A binder to the NIL domain-containing protein of Cyanophyceae faced a problem of mixed chemistry. The site spread over strands, a helix and adjoining loops, where nonpolar side chains lay among charged and polar groups. Covering such a surface strips water from both kinds, which is favorable for the nonpolar groups but costly for any polar group left without a partner.

The target sequence was: MPNVTQTETKIEIEFPCLPLAVYREIAAHLCQVKGVHVELVTQTSPEFDYHQSQIKSLYISWQPDSDSQRIQQILGYYQNRYHNS

The starting binder, a nanobody (VHH), was: QVQLQESGGGLVQAGGSLRLSCTTSGFTFSDNALSWFRQAPGEEREFVGAIQVALGLTDYADSVEGRFTISRDNAKNTFYLQMNSLKTEDTAVYYCARADRIIIGPTSPSYYDVWGQGTQVTVSS

Co-folded model of the target and the binder:
């Protein structure tokens, strides 16, 4: 039989208009969950813009046995905290 | 090829309810943000709500929270906007849209790369 391995979940998440310090906080929080890996995706804009974040997005992945409810709770907290102003 | 098609719009009295459907093809729900936007005459497109299936997260504009609910049926590749307690201010063309990533926080139409053709909702007093 083919080797059937549960596949890790991978997604890209953007938080518009958040500064680098907040992205680092979110990443650090998520990385506390077992099996979770986070990569910060940098902006590649050639022009400087005070209103753009230095970080474009998070690339996040986790294993099937990771605590997905905790991941949801962490992201839900930041969703509520940074809801459209 | 990614495609979205809205249906279920129509004329409804204020205080009434309506359910919109967005049938999708060409992508996997769990990899994308799926959203509803609306546009009234002379206005810009306004975010209504979004769902991220993989994370179990939904988000709604303040103007519709508590009245509108997004749900999905993976077997039919369809997601829905249930609109309750409709007001005349809800009159608009409603669009479903897809982004190739999840957006959390302030959103705009520029984040979304695939759009349906729109369905008219008219709420009469």
């Amino acid at each position: 039989m083919p080797n059937v391995t549960q596949t890790e979940t991978k997604i890209e998440i953007e938080f518009p208009c958040l500064p680098l310090a907040v992205y680092r906080e979110i990443a650090a929080h998520l990385c506390q969950v077992k099996g979770v890996h986070v990569e910060l995706v940098t902006q590649t804009s050639p022009e400087f813009d005070y209103h753009q974040s230095q970080i474009k997005s998070l690339y996040i992945s986790w294993q099937p046995d990771s605590d997905s409810q905790r991941i949801q709770q962490i992201l839900g907290y930041y969703q509520n905290r940074y809801h459209n102003s | 090829q990614v495609q979205l098609q809205e249906s279920g719009g129509g004329l409804v009295q204020a205080g009434g309810s309506l359910r919109l459907s967005c049938t999708t093809s060409g992508f996997t729900f769990s990899d994308n943000a799926l959203s509803w936007f609306r546009q009234a005459p002379g206005e810009e497109r306004e975010f209504v709500g979004a769902i991220q299936v993989a994370l179990g997260l939904t988000d709604y504009a303040d103007s519709v929270e508590g009245r509108f609910t997004i749900s999905r049926d993976n077997a039919k590749n369809t997601f829905y906007l249930q609109m309750n307690s409709l007001k005349t201010e809800d009159t608009a063309v409603y669009y479903c849209a897809r982004a190739d990533r999840i957006i959390i926080g302030p959103t705009s139409p520029s984040y979304y790369d695939v759009w349906g053709q729109g369905t008219q909702v008219t709420v009469s007093s």

All structures and effects on binding described here were computed by prediction, and none was measured. Residues were numbered sequentially along each chain, without an antibody numbering scheme. Each mutant carried one substitution in the binder and was compared with the reference, the best design up to that point.

## Asparagine in place of Arg101

In the binder's third complementarity-determining region (CDR3), Arg101 formed salt bridges with the target's Glu12 and Glu14, although it also lay near the like charge of target Lys56. With asparagine in its place, the modelled interaction became much weaker. No reliable binding geometry emerged, but a short, neutral amide presumably could not replace the ion pairs.

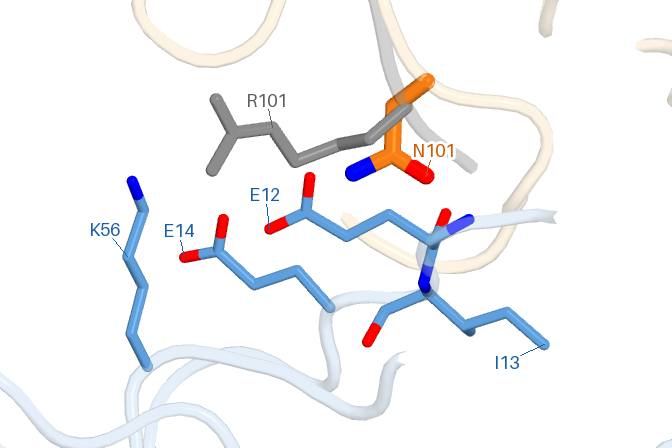
Asparagine (orange) in place of Arg101 (gray), overlaid on the reference pose, with target Glu12, Glu14 and Lys56 in blue. Here and below, any dashes link polar atoms that lie close in one sampled model; only those that persist from model to model count as bonds in the text.

## Tyrosine in place of Gly105

Gly105 of CDR3 only grazed the target's Tyr82. Tyrosine in its place was predicted to weaken binding, and the mutant could not be placed with confidence. The ring may have lacked room, or the loop may have needed the backbone freedom of glycine.

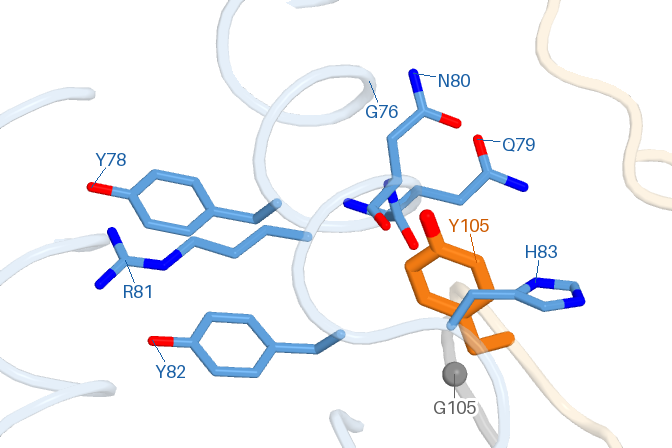
Tyrosine in place of Gly105, overlaid on the reference pose, with target Gln79, Tyr82 and His83.

## Threonine in place of Leu57

This mutant had threonine in place of Leu57, a CDR2 residue that rested against Gln72 in the target's helix. The modelled interaction weakened. The new contacts were uncertain, but a shorter, partly polar side chain probably covered the helix less well.

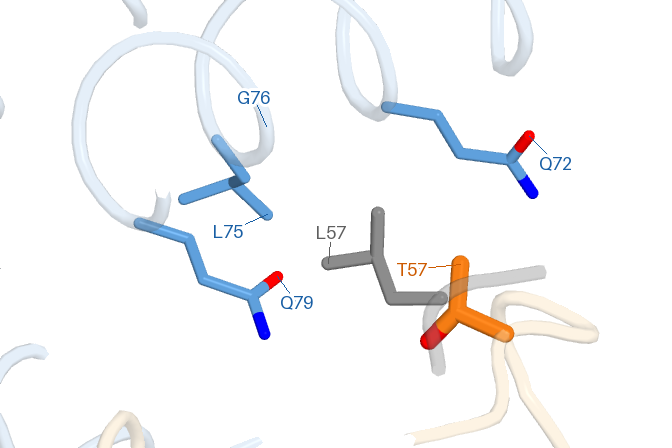
Threonine in place of Leu57, with target Gln72, Leu75, Gly76 and Gln79.

## Serine in place of Asp59

Asp59 of CDR2 lay against the target's Gln79 and hydrogen-bonded to its His83. Serine in its place left predicted binding about the same and was not carried forward.

The serine lost the hydrogen bond and only brushed Gln79. Nearby, binder Leu55 lost contact with target Trp62 but gained a backbone hydrogen bond to target Gln72, while binder Leu57 reached target Leu75 and Gly76. Either these adjustments offset the loss, or the aspartate had contributed little.

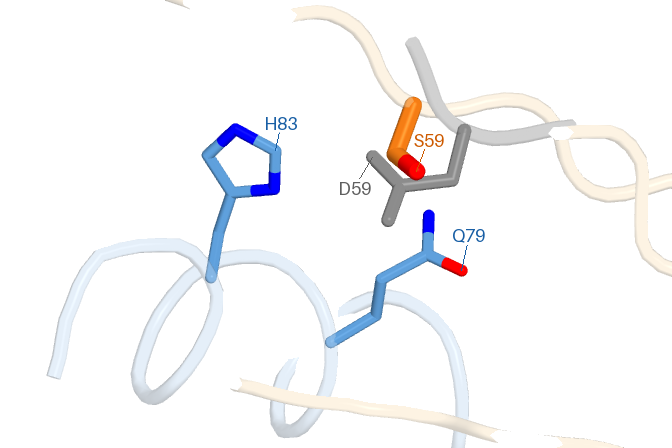
Serine in place of Asp59, with target Gln79 and His83.

## Glutamine in place of Arg101

Glutamine, one methylene longer than asparagine, took the place of the arginine that paired with target Glu12 and Glu14. Predicted binding fell sharply, leaving no dependable model of the complex. Extra reach apparently did not help an amide that lacked the positive charge.

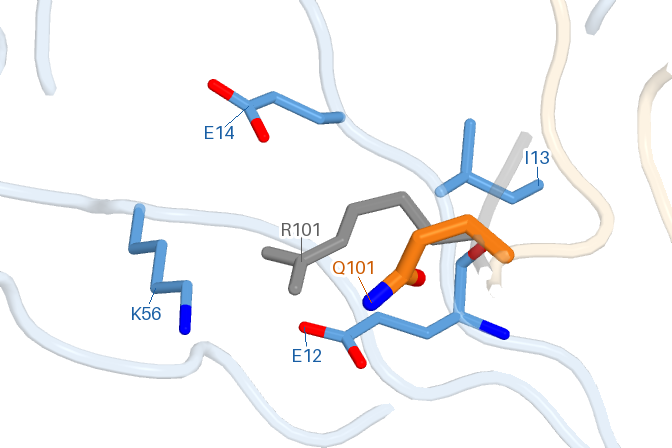
Glutamine in place of Arg101, overlaid on the reference pose, with target Glu12, Glu14 and Lys56.

## Histidine in place of Leu55

Leu55 of CDR2 sat in a hydrophobic patch formed by the target's Ile11, Trp62 and Leu75. Histidine in its place made the modelled interaction far weaker. Its position could not be established, but a rigid, polar ring would probably fit poorly here and find few hydrogen-bonding partners.

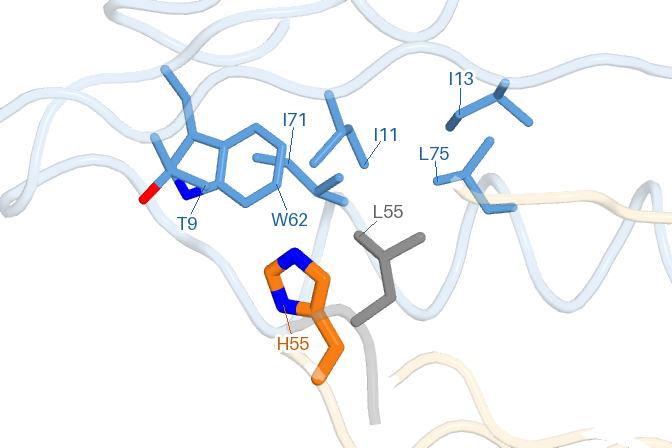
Histidine in place of Leu55, overlaid on the reference pose, with target Ile11, Trp62 and Leu75.

## Phenylalanine in place of Ile103

Ile103 of CDR3 touched Glu14 and Pro16 in a target loop. With phenylalanine in its place, binding was predicted to weaken, and the arrangement of the partners became uncertain. Both residues are hydrophobic, so size or shape was the likelier cause.

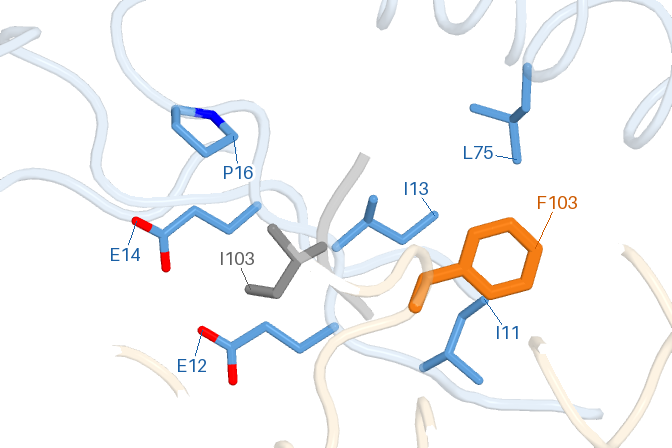
Phenylalanine in place of Ile103, overlaid on the reference pose, with target Glu14 and Pro16.

## Asparagine in place of Leu57

Asparagine in place of Leu57 put an amide where a hydrocarbon had met target Gln72. The modelled interaction became much weaker, and no trustworthy contacts could be assigned. Because the two side chains branch alike, the result pointed to a need for nonpolar surface.

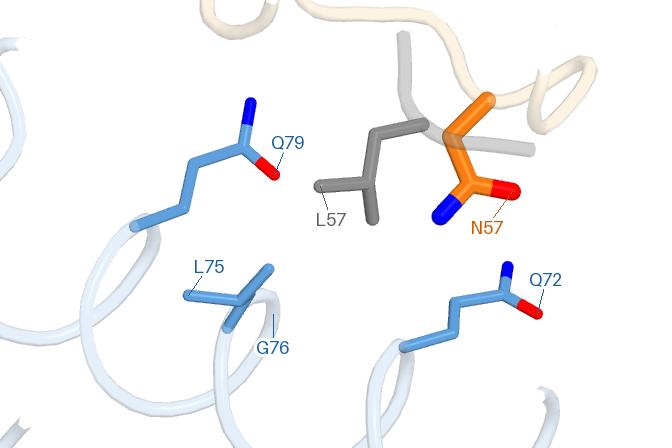
Asparagine in place of Leu57, overlaid on the reference pose, with target Gln72, Leu75 and Gly76.

## Tyrosine in place of Arg101

Besides forming its salt bridges, Arg101 lay against target Glu12. Tyrosine in its place weakened predicted binding, though less severely than the amides had. The complex was too uncertain to show why, but the large ring may have preserved some surface contact despite the missing charge.

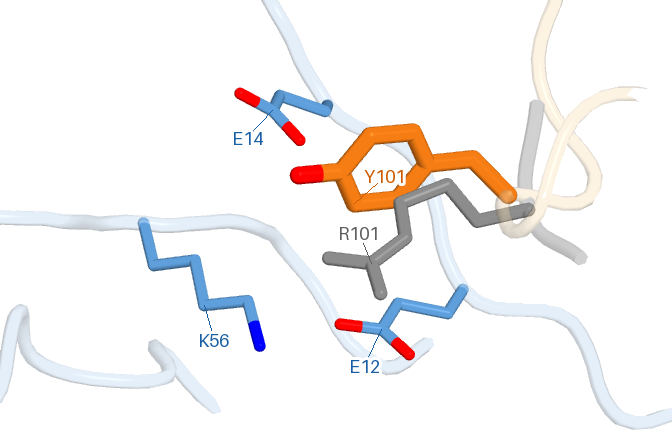
Tyrosine in place of Arg101, overlaid on the reference pose, with target Glu12, Glu14 and Lys56.

## Histidine in place of Leu57

The contact with target Gln72 was varied again, with histidine in place of Leu57. The result was a weaker modelled interaction with no well-defined geometry. Like threonine and asparagine, histidine brought polarity to a position that seemed to prefer an aliphatic group.

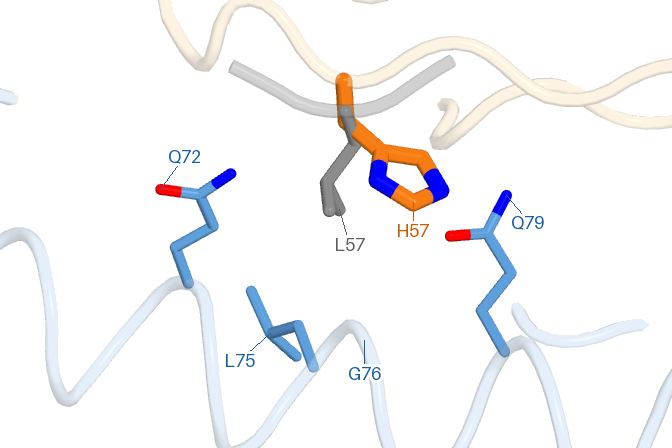
Histidine in place of Leu57, overlaid on the reference pose, with target Gln72, Leu75 and Gly76.

## Threonine in place of Arg101

Threonine in place of Arg101 set a small, β-branched residue where the arginine had reached target Glu12 and Glu14. This substitution was predicted to weaken binding greatly. Its contacts were unresolved, but a hydroxyl so near the backbone was probably a poor substitute for a charge on a long arm.

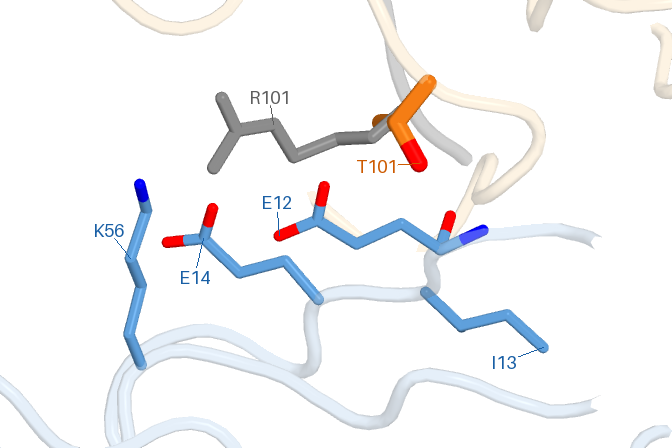
Threonine in place of Arg101, overlaid on the reference pose, with target Glu12, Glu14 and Lys56.

## Tryptophan in place of Leu55

Tryptophan in place of Leu55 presented a broad aromatic surface at the position that had touched target Ile11, Trp62 and Leu75. The modelled interaction grew far weaker, and the binder had no convincing placement. Together with the histidine mutant, this suggested that the patch could not accommodate a rigid ring, even a largely nonpolar one.

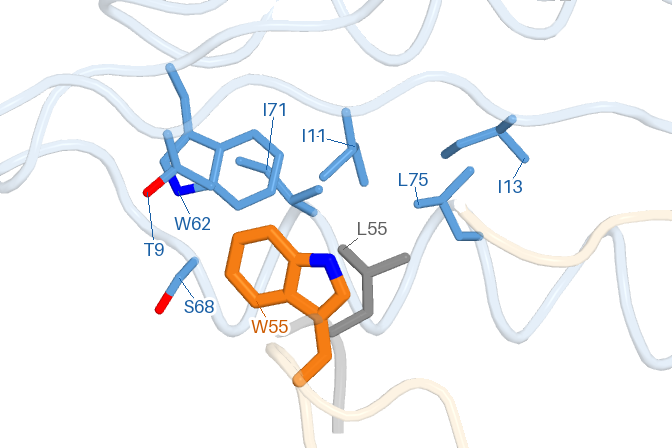
Tryptophan in place of Leu55, overlaid on the reference pose, with target Ile11, Trp62 and Leu75.

## Leucine in place of Ile103

Leucine in place of Ile103 moved one methyl branch in the side chain that met target Glu14 and Pro16. Predicted binding weakened, with no reliable structure to explain it. Leucine and phenylalanine both lack the β-branch of isoleucine, which favors an extended backbone and may have helped the neighboring binder residues hydrogen-bond to the target's main chain.

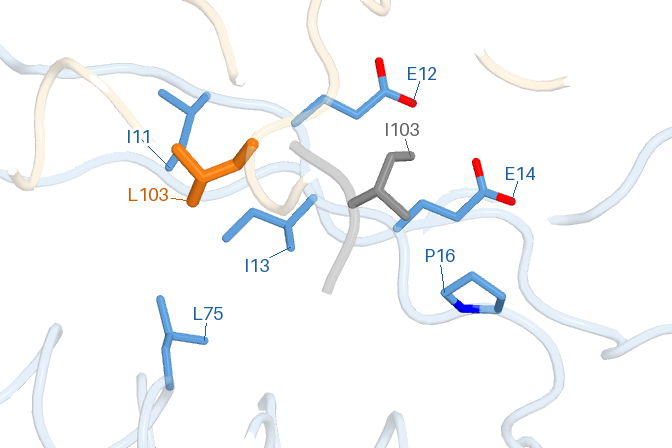
Leucine in place of Ile103, overlaid on the reference pose, with target Glu14 and Pro16.

## Histidine in place of Arg101

This mutant carried histidine in place of Arg101, the partner of target Glu12 and Glu14. A large loss of predicted binding followed, and the pose was left in doubt. Histidine is shorter than arginine and mostly uncharged at neutral pH, so it was unlikely to maintain the salt bridges.

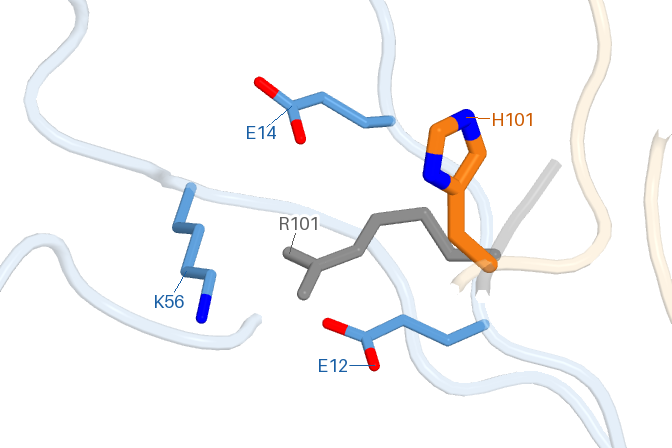
Histidine in place of Arg101, overlaid on the reference pose, with target Glu12, Glu14 and Lys56.

## Valine in place of Leu55

Valine in place of Leu55 shortened the side chain that touched target Ile11, Trp62 and Leu75. The modelled interaction became stronger, and this mutant became the reference.

Of those three contacts, valine kept only Leu75. However, binder Ala54 now met target Ile11, and binder Leu57 extended its contacts to target Leu75 and Gly76. A compact aliphatic residue may have let CDR2 settle more snugly as a whole, which would also fit the results with the two bulkier rings.

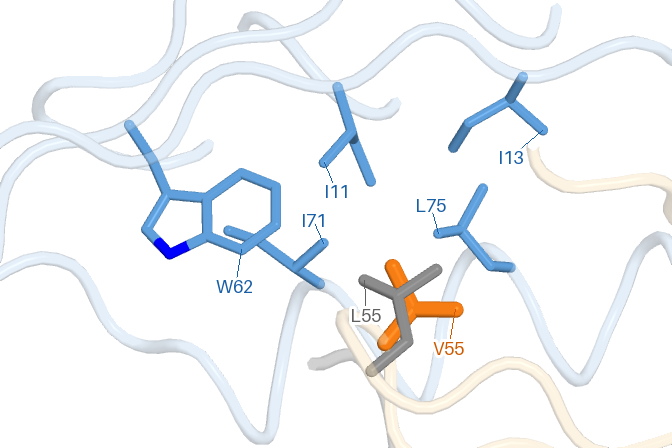
Valine in place of Leu55, with target Ile11, Trp62 and Leu75.

## Serine in place of Ile104

In the new reference, Ile104 of CDR3 nestled among the target's Ile13, Phe15, Leu75 and Gln79, and its backbone hydrogen-bonded to that of target Glu14. Serine in its place was predicted to weaken binding severely.

Serine retained the backbone bond but lay against Phe15 alone. In CDR2, Ala54 parted from target Ile11, and Leu57 from target Gln72 and Gly76. The isoleucine therefore seemed to be a hydrophobic anchor that also steadied the neighboring loop.

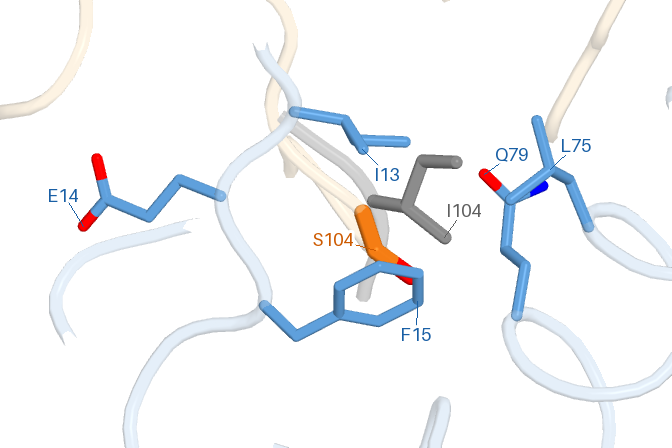
Serine in place of Ile104, with target Ile13, Glu14, Phe15, Leu75 and Gln79.

## Proline in place of Ile102

Ile102 of CDR3 touched target Ile13 and made main-chain hydrogen bonds with target Glu12 and Glu14. With proline in its place, the modelled interaction weakened. Only the bond to Glu14 survived, and binder Arg101 no longer rested against Glu12. Proline has no amide hydrogen to donate, which probably explained the broken pairing, although the lost Ile13 contact may also have mattered.

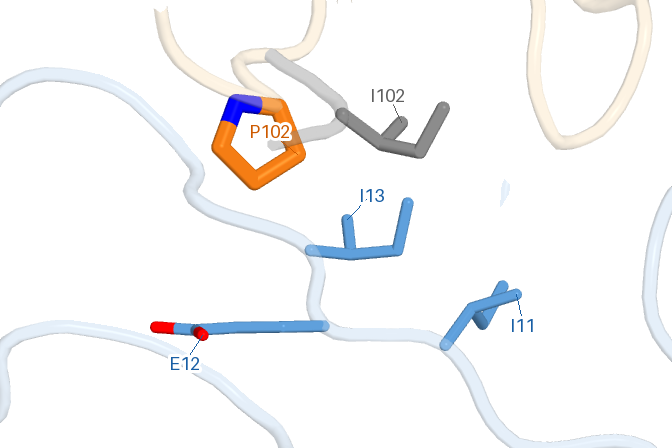
Proline in place of Ile102, with target Ile11, Glu12 and Ile13.

## Arginine in place of Asp31

Asp31 of CDR1 made only glancing contact with target Ile11. Arginine in its place was predicted to strengthen binding, and it joined Val55 in the reference. The arginine lay against Ile11 and formed no salt bridge. Its long methylene chain probably supplied useful nonpolar contact, though a longer-range effect of reversing the charge could not be excluded.

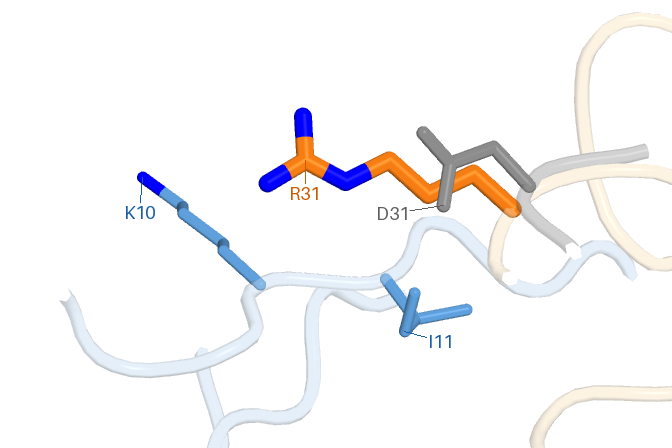
Arginine in place of Asp31, with target Lys10 and Ile11.

## Valine in place of Arg101

In this reference, Arg101 leaned on target Glu12 and formed a salt bridge with target Glu14. Valine in its place left the modelled interaction far weaker and the complex poorly defined. A small hydrocarbon presumably offered neither the reach nor the charge that suited these glutamates.

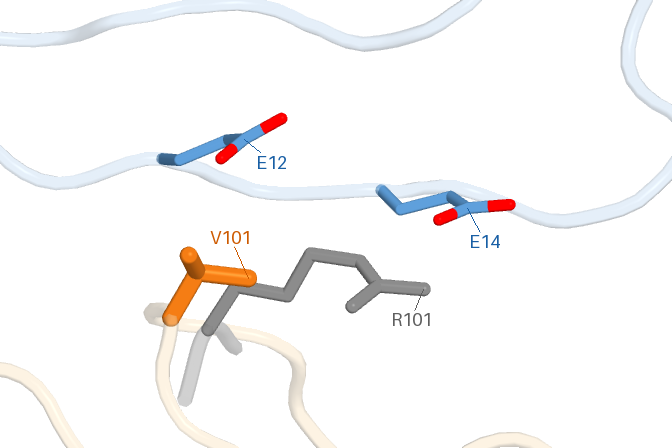
Valine in place of Arg101, overlaid on the reference pose, with target Glu12 and Glu14.

## The resulting design

The best design combined valine in place of Leu55 with arginine in place of Asp31. Its modelled interaction was far stronger than that of the starting binder, and its interface was predicted with moderate confidence.

Its sequence was: QVQLQESGGGLVQAGGSLRLSCTTSGFTFSRNALSWFRQAPGEEREFVGAIQVAVGLTDYADSVEGRFTISRDNAKNTFYLQMNSLKTEDTAVYYCARADRIIIGPTSPSYYDVWGQGTQVTVSS

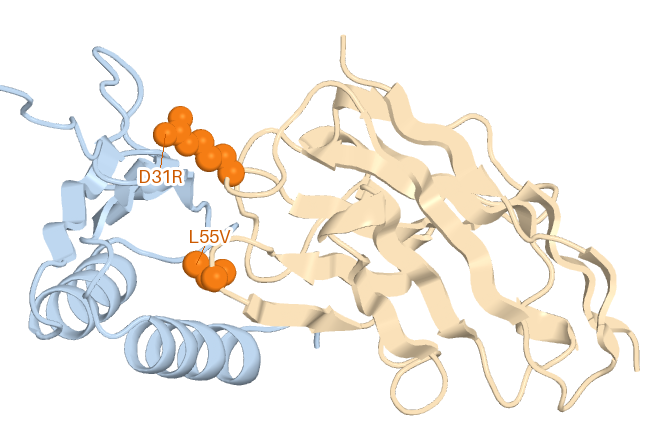
The final complex, with the target pale blue, the binder pale orange and the substituted side chains, Arg31 and Val55, as orange spheres.

The predictions favored a binder whose CDR3 paired with the backbone of target Glu12 and Glu14 through Ile102 and Ile104. In this loop they favored a long, positive side chain at 101, β-branched isoleucine at 103 against target Pro16, and a substantial hydrophobic residue at 104. Neutral replacements at 101, proline at 102, leucine or phenylalanine at 103, serine at 104 and tyrosine at 105 all weakened predicted binding.

Along the target's helix, the backbone of binder Gly56 and Thr58 hydrogen-bonded to target Gln72 and Gln79, respectively, and binder position 59 accepted either aspartate or serine. Around target Ile11 and Leu75, the predictions favored a binder with a long side chain such as arginine at 31, a small aliphatic one at 55 and leucine at 57, and they argued against rings at 55 and polar groups at 57.